# Side-chain changes in a nanobody designed against thioredoxin

The target is thioredoxin from Acholeplasmataceae.

Target sequence: MSNEKQIEDIISKNKNLILIFVKGTNCGVCHAVENRINSTFQNLYPTLDIHYLEIDNSPMFRGQHLIFTIPTLLLFYENVEIHRESRIIDFHRLNKMIKRLI

Starting nanobody (VHH), numbered sequentially along the chain: EVQLVESGGGVVQPGGSLRLSCVASRITVSDYAMAWYRQTPGNQRDWLATINSGGITKYADSVKGRFTVSRDNAKNTVYLQMNSLRPEDTALYYCRDITGSYWGQGTLVTVSS

Co-folded model of the target and the binder:
Amino acid sequence: MSNEKQIEDIISKNKNLILIFVKGTNCGVCHAVENRINSTFQNLYPTLDIHYLEIDNSPMFRGQHLIFTIPTLLLFYENVEIHRESRIIDFHRLNKMIKRLI
Amino acid sequence: EVQLVESGGGVVQPGGSLRLSCVASRITVSDYAMAWYRQTPGNQRDWLATINSGGITKYADSVKGRFTVSRDNAKNTVYLQMNSLRPEDTALYYCRDITGSYWGQGTLVTVSS
């Protein structure tokens, strides 16, 4: 089972808050954002369910969720998308929303 | 505390239309995801539609193509436009701030001939 299919399964079954980060190879901004997610949100919110997708290996996820650019960060809660940000990620807004749910 | 007040429910014949409103206070509807649910007696509340913080909408299969969720940020209000109504759409309709646990009183929609 491909990684993107596993993540779709998680979204459909896990009603808790899920963070999906869509990234690509040779994307410096993606690396910086990923590092900040790992160093900040994983420590602040150890129960936050965080998953990563490579855009080039995720054509069905990209089409189903209309991912047009990278990086793209999605939040799902109770099986629906509640928030997304692309290219420039606002960590203040993300933190405010995540804190409200966890 | 967050307050949500639904309105616009009523009695309508099959094939008719209604527009529900949800006026929010002490929360800015554009900061979070807002959703509509409905409930029939003896059943759990069913999710119908979501408008996320960025304005992206999603619908349950049972209402896709007939219902449209939207918002007016200046009025801090979320709408549910319901078209082509059927008797099985008869229910108590709730607006919800998904990120909070607050539900309004609901507004009753009755679809009958």

All structures and binding effects here are model predictions, and experiments might show otherwise.

## Step 1: Y32R and N52K

Under Y32R and N52K, predicted binding is severely impaired relative to the parent sequence (the best design so far, here the starting nanobody). In the parent, CDR1 residue Y32 packs on the target's helical R100, while CDR2 residue N52 hydrogen-bonds to target E81 and packs on I82, both in a strand. The variant has no reliable pose. Two added positive charges near target R84 and R100 may be unwelcome, and the parent is kept.

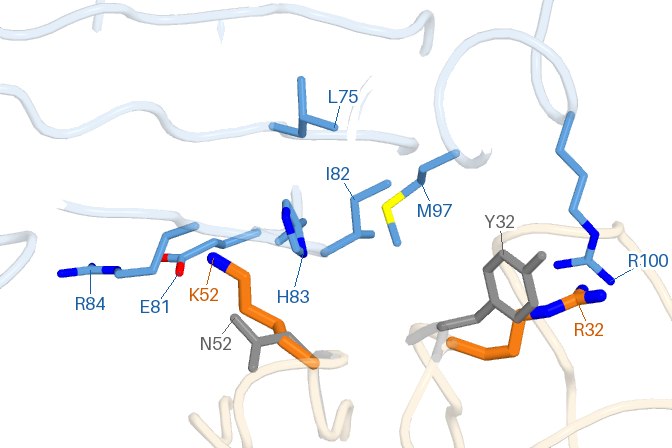
N52K and Y32R laid onto the parent's pose near target E81, I82, R84 and R100, with old side chains gray, new ones orange and target residues blue. In every panel, a dashed line is a polar contact in that particular model; the discussion ignores those that don't recur across predictions.

## Step 2: Y32N and N52T

Y32N with N52T likely makes the nanobody a looser binder, and the pair is dropped. Asparagine lacks the ring that lies against target R100, and threonine may be too short to reach target E81. Both ideas are conjecture, since the model cannot place this variant with confidence.

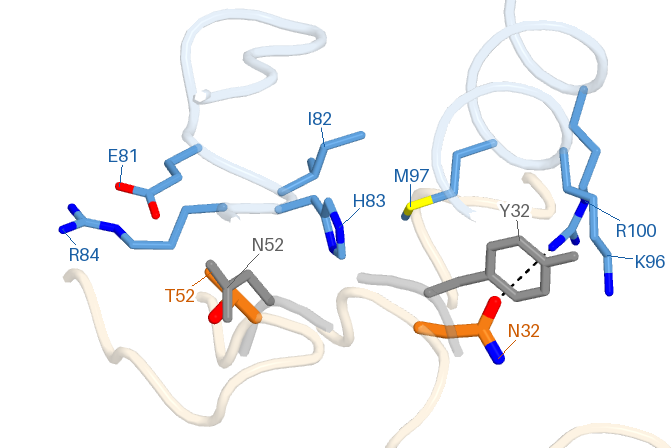
N52T and Y32N near target E81, I82, M97 and R100.

## Step 3: Y32F and N52T

If the binder takes on Y32F and N52T, its engagement with the target will likely be impaired. Phenylalanine keeps a ring at binder position 32, yet the pose is again uncertain. Suspicion falls on N52T, shared with step 2, although it is never tested alone. The parent stands.

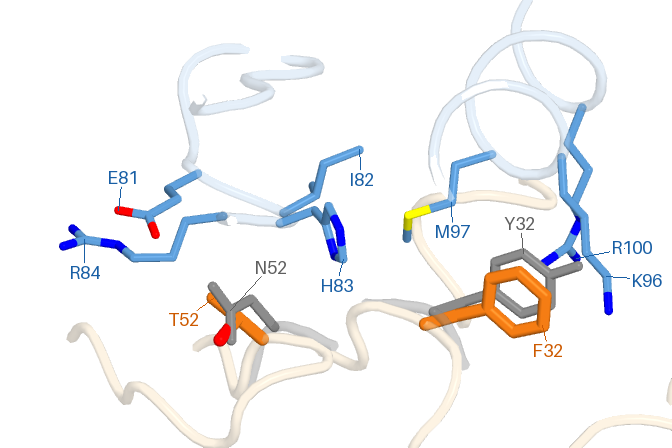
N52T and Y32F near target E81, I82, M97 and R100.

## Step 4: R96Y, D97E and G100A

Modelled binding is greatly impaired under the CDR3 changes R96Y, D97E and G100A, which are discarded. In the parent, binder R96 forms a salt bridge with E78 in a target loop, binder D97 forms another with target R100, and binder G100 only grazes that arginine. Tyrosine removes one charge and glutamate extends the reach of the other, but without a dependable pose the cause remains open.

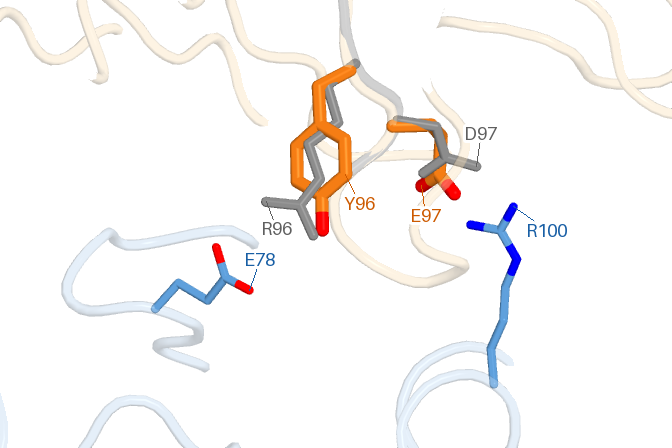
R96Y and D97E laid onto the parent's pose beside target E78 and R100.

## Step 5: Y32M and T99N

Y32M with T99N likely gives a much looser binder, so the parent is retained. Binder T99, in CDR3, hydrogen-bonds to target R100 and packs on R100 and L101, while binder Y32 also rests on R100. Replacing both may undermine the hold on this helix, though no trustworthy pose emerges to confirm it.

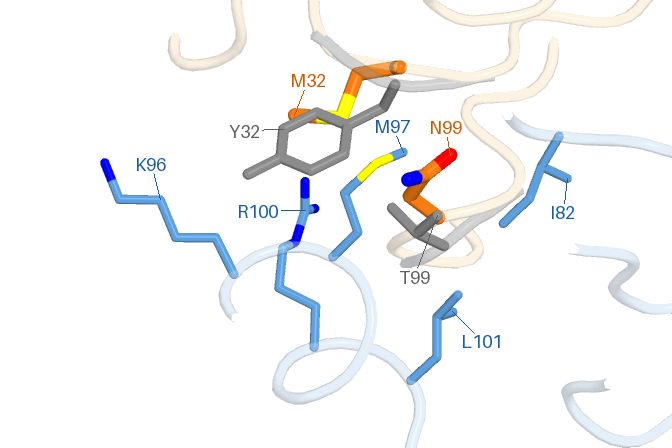
T99N and Y32M near target M97, R100 and L101.

## Step 6: G100L

With G100L, the binder's engagement will likely be enhanced, and this variant becomes the parent sequence. The leucine, like the glycine before it, makes only slight contact with target R100. Elsewhere, binder I98 gains packing on target E78 and V80, while binder R96 and D97 lose their salt bridges. The leucine's own contacts do not explain the gain; replacing a flexible glycine may instead alter how CDR3 settles.

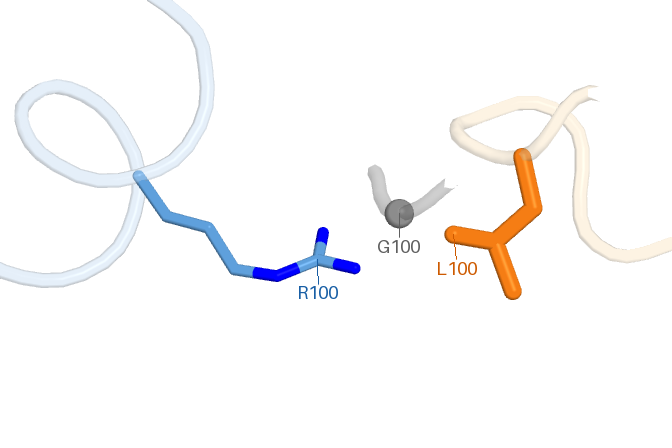
G100L beside target R100.

## Step 7: Y32N and G54E

Predicted binding is strongly impaired under Y32N and G54E, and neither is kept at this step. In the new parent, binder Y32 packs on target M97, R100 and L101, whereas N32 offers only a hydrogen bond to R100. In CDR2, binder G54 has no steady contact, while E54 forms a salt bridge with target R93. The bridge from binder R96 to target E78 also returns. These polar gains apparently fail to offset the lost packing.

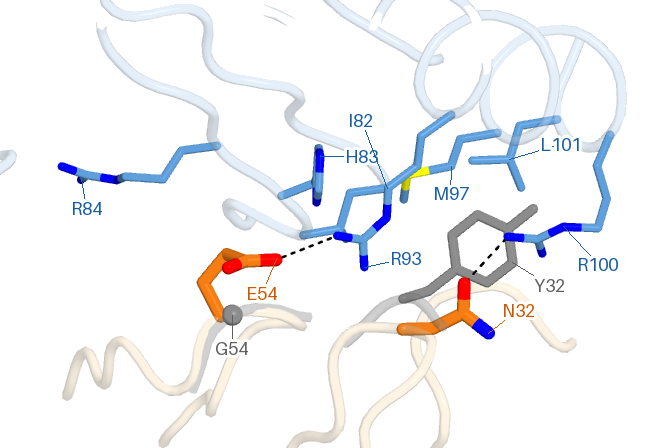
Y32N and G54E near target R84, R93, M97, R100 and L101.

## Step 8: Y32N

Y32N alone likely makes the nanobody a far looser binder than the parent, which remains in place. Packing on target M97, R100 and L101 again gives way to a hydrogen bond with R100. This change is therefore enough to cause a large loss, suggesting that, in this parent, a small amide cannot replace the ring's coverage of the helix.

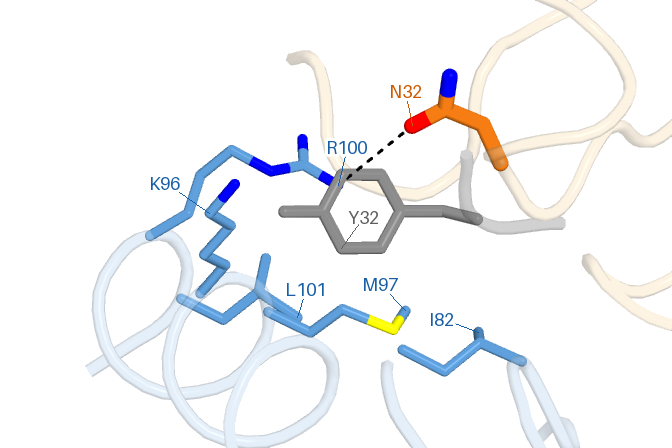
Y32N facing target M97, R100 and L101.

## Step 9: T99I

If the binder takes on T99I, its engagement will likely be badly impaired, and the change is rejected. Binder T99 packs on target Y77 and L101 and hydrogen-bonds to R100. Isoleucine keeps the branched shape but exchanges the hydroxyl for more hydrocarbon. Either lost polarity or an awkward fit could matter, and the pose is too uncertain to distinguish them.

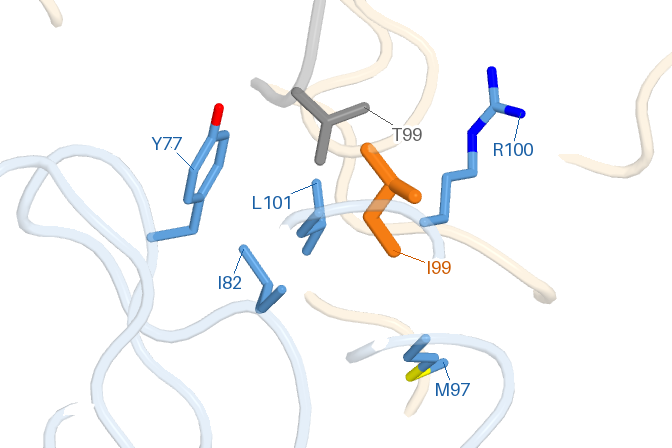
T99I near target Y77, R100 and L101.

## Step 10: Y32E, K58R and I98F

Computed binding is sharply impaired under Y32E, K58R and I98F, so the parent is unchanged. Binder E32 trades the tyrosine's helix packing for a salt bridge with target R100. In CDR2, binder R58 loses the lysine's hydrogen bond to target H65 and merely brushes H65 and E81. Binder F98 keeps the isoleucine's packing on target Y77, V80 and I82, but not on E78.

Binder R96 regains its bridge to target E78, and binder T99 gains packing on target R100. As in step 7, added salt bridges accompany a poorer prediction, though no single change can be blamed.

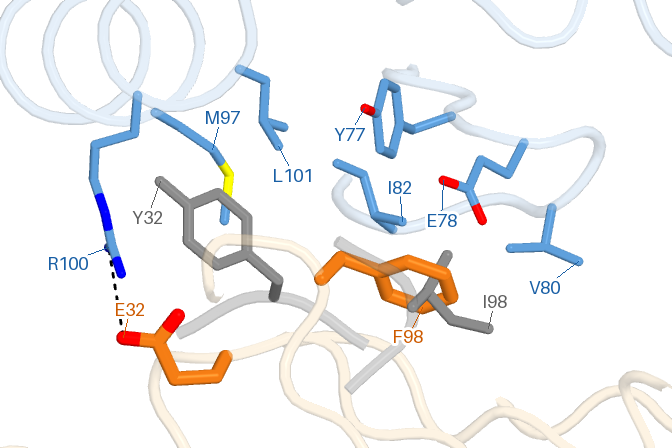
I98F and Y32E near target Y77, V80, I82 and R100.

## Step 11: Y32N, N52L and G54E

Together, Y32N, N52L and G54E likely make a tighter binder, and all three are carried forward. Binder L52 gives up the asparagine's hydrogen bond to target E81 and packs on both E81 and I82. Binder E54 now packs on target R84, while binder N32 retains only a faint contact with target M97.

The surrounding contacts shift as well. Binder S53 loses its hydrogen bonds to target I82 and H83, and binder K58 comes close to the like-charged target R84. The backbone of binder D31 gains a hydrogen bond to target R93, and binder R96 bridges to target E78.

This variant differs from that of step 7 only by N52L, so the leucine accounts for the reversal in this background. Nonpolar packing on the strand plausibly reseats CDR2 and makes the tyrosine at binder position 32 dispensable.

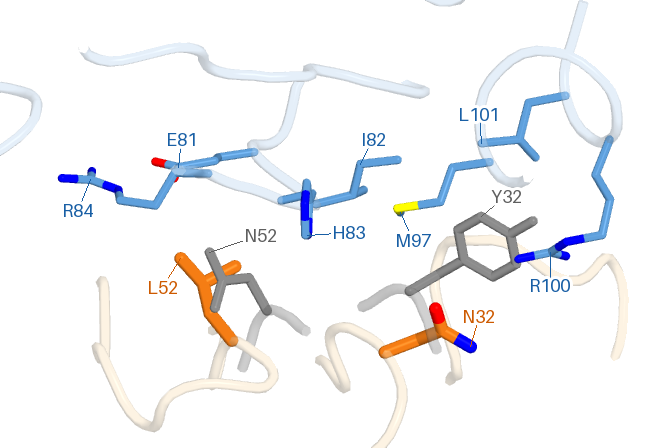
N52L and Y32N near target E81, I82, R84 and M97.

## Step 12: D31S and S101N

If the binder takes on D31S in CDR1 and S101N in CDR3, its engagement will likely be enhanced, and both enter the parent sequence. Binder S31 keeps the backbone hydrogen bond to target R93, while binder position 101 has no steady contact before or after. Binder L100 gains packing and a backbone hydrogen bond with target R100. Lost are the hydrogen bond from binder K58 to target H65 and the packing of binder I98 and T99 on target V80 and I82, respectively. The changed residues' own contacts do not explain the improvement.

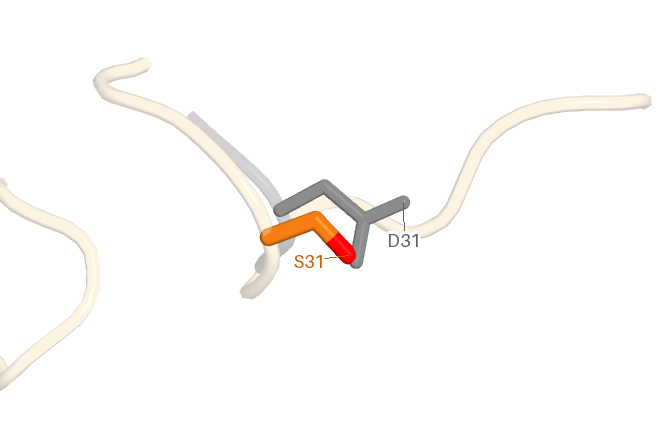
D31S, with no target residue close enough to be drawn.

## Step 13: T99Y and Y102F

Predicted binding is improved under the CDR3 changes T99Y and Y102F, and both are adopted. In this parent, binder T99 packs only on target M97; Y99 covers M97, R100 and L101 and keeps the backbone hydrogen bond to R100. Binder F102 loses the tyrosine's marginal contact with target R100. Binder K58 recovers its bond to target H65, while binder L100 stops packing on target R100.

The new ring covers the same helical patch that binder Y32 once occupied. This is a plausible source of the gain, although the two changes are not tested separately.

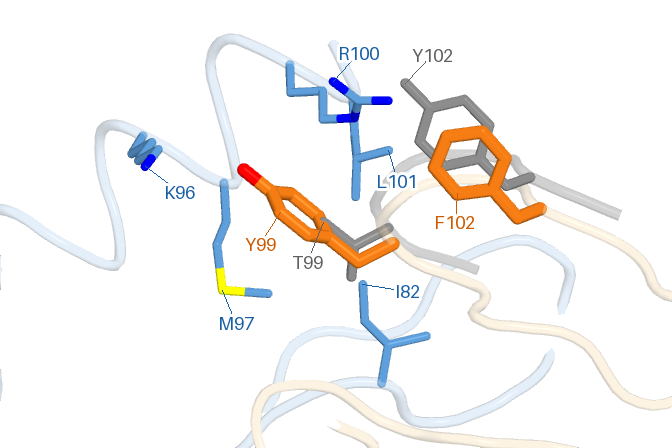
T99Y and Y102F near target M97, R100 and L101.

## Step 14: L52N, S53W and Y99D

L52N, S53W and Y99D likely make the nanobody a much looser binder, and all are discarded. They remove the leucine that packs on target E81 and I82, put a bulky ring where binder S53 has no steady contact, and replace the tyrosine on the target helix with a small acid. Losing both packing groups could account for the result, but the model finds no convincing pose.

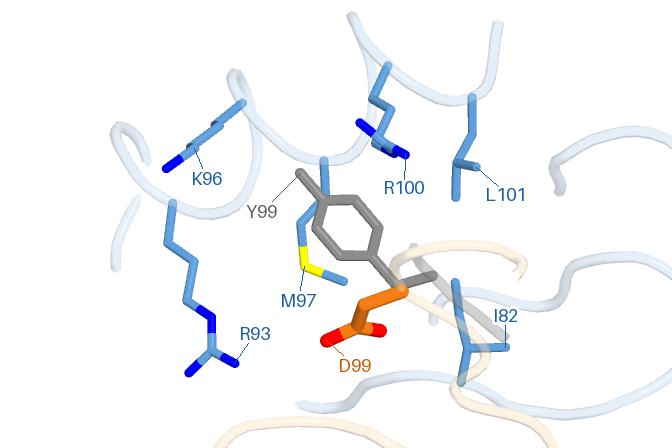
Y99D laid onto the parent's pose near target M97, R100 and L101.

## Step 15: E54Q and K58V

With E54Q and K58V, engagement will likely be heavily impaired, so the parent is kept. In the parent, binder E54 packs on target R84 and forms a salt bridge with it. Binder K58, although near that arginine, bridges to target E81 and both packs on and hydrogen-bonds to H65.

In the variant, binder Q54 only skims target Y77, E78 and L101, binder V58 packs on target I82, and binder I98 gains packing on target V80. Such different partners suggest that the nanobody shifts, perhaps because the two charges help to orient CDR2.

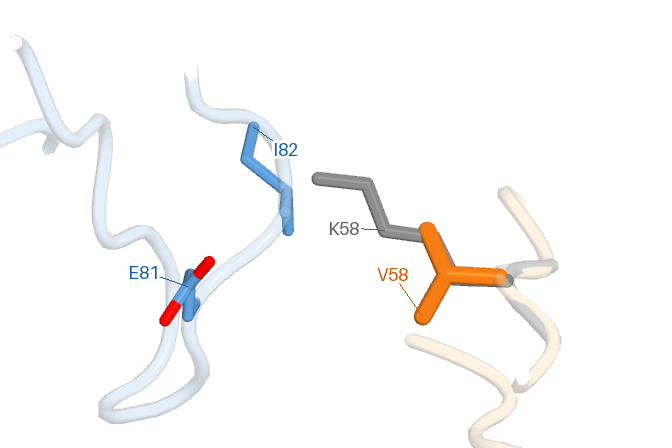
K58V near target E81 and I82, with the old binder laid onto the new pose.

## Step 16: A33L

Modelled binding is severely impaired under A33L, and the alanine is retained. Binder A33, in CDR1, packs on target I82 through a lone methyl group. Leucine probably crowds this spot, although the lack of a well-defined pose leaves that an inference.

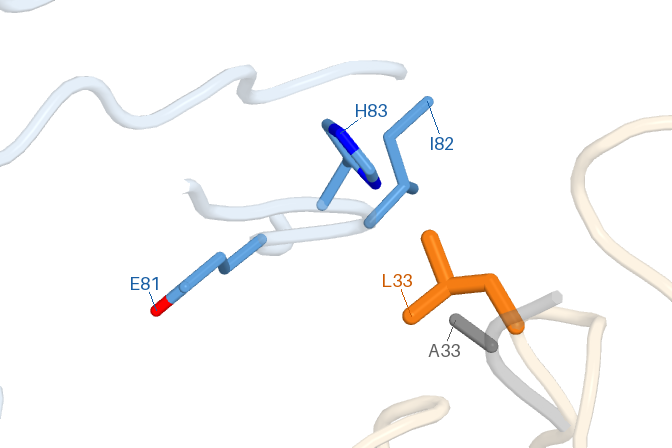
A33L laid onto the parent's pose near target E81, I82 and H83.

## The final design

The best design is that of step 13, carrying D31S, Y32N, N52L, G54E, T99Y, G100L, S101N and Y102F. It is predicted to bind far better than the starting nanobody, and its interface is modelled with confidence.

Final sequence: EVQLVESGGGVVQPGGSLRLSCVASRITVSSNAMAWYRQTPGNQRDWLATILSEGITKYADSVKGRFTVSRDNAKNTVYLQMNSLRPEDTALYYCRDIYLNFWGQGTLVTVSS

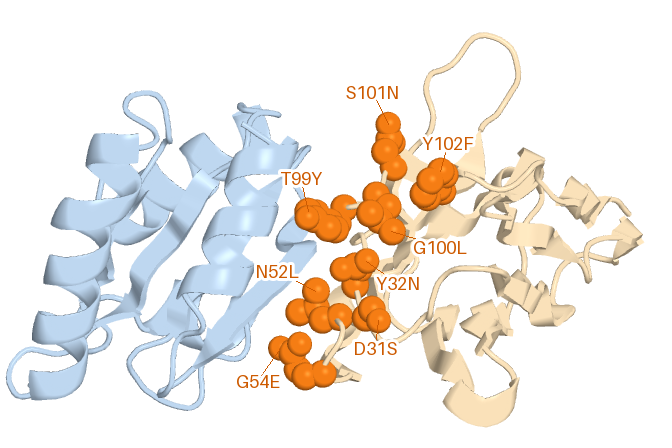
The whole final complex, with the target pale blue, the binder pale orange and side chains that differ from the start as orange spheres.

## What this target wants from a binder

The predictions favor close packing on the target strand from V80 to R84. Target I82 is central, met by a small alanine at binder position 33, leucine at 52 and isoleucine at 98. Binder framework residue W47 covers target V80, and binder I56 lies against target R84.

On the target helix, they favor an aromatic side chain across M97, R100 and L101, supplied first by binder Y32 and finally by Y99. Backbone hydrogen bonds run from binder position 31 to target R93 and from binder positions 99 and 100 to target R100. Leucine is preferred to glycine at binder position 100.

Complementary charges complete the modelled interface: binder E54 pairs with target R84, binder K58 with target E81, and binder R96 with target E78, although that last bridge comes and goes without tracking the outcome.

The predictions argue against leucine at binder position 33, isoleucine at 99, and neutralizing 54 and 58 together. They also discourage trading packing for a polar contact without compensation elsewhere: Y32N is costly alone and appears in an improved design only once N52L is present.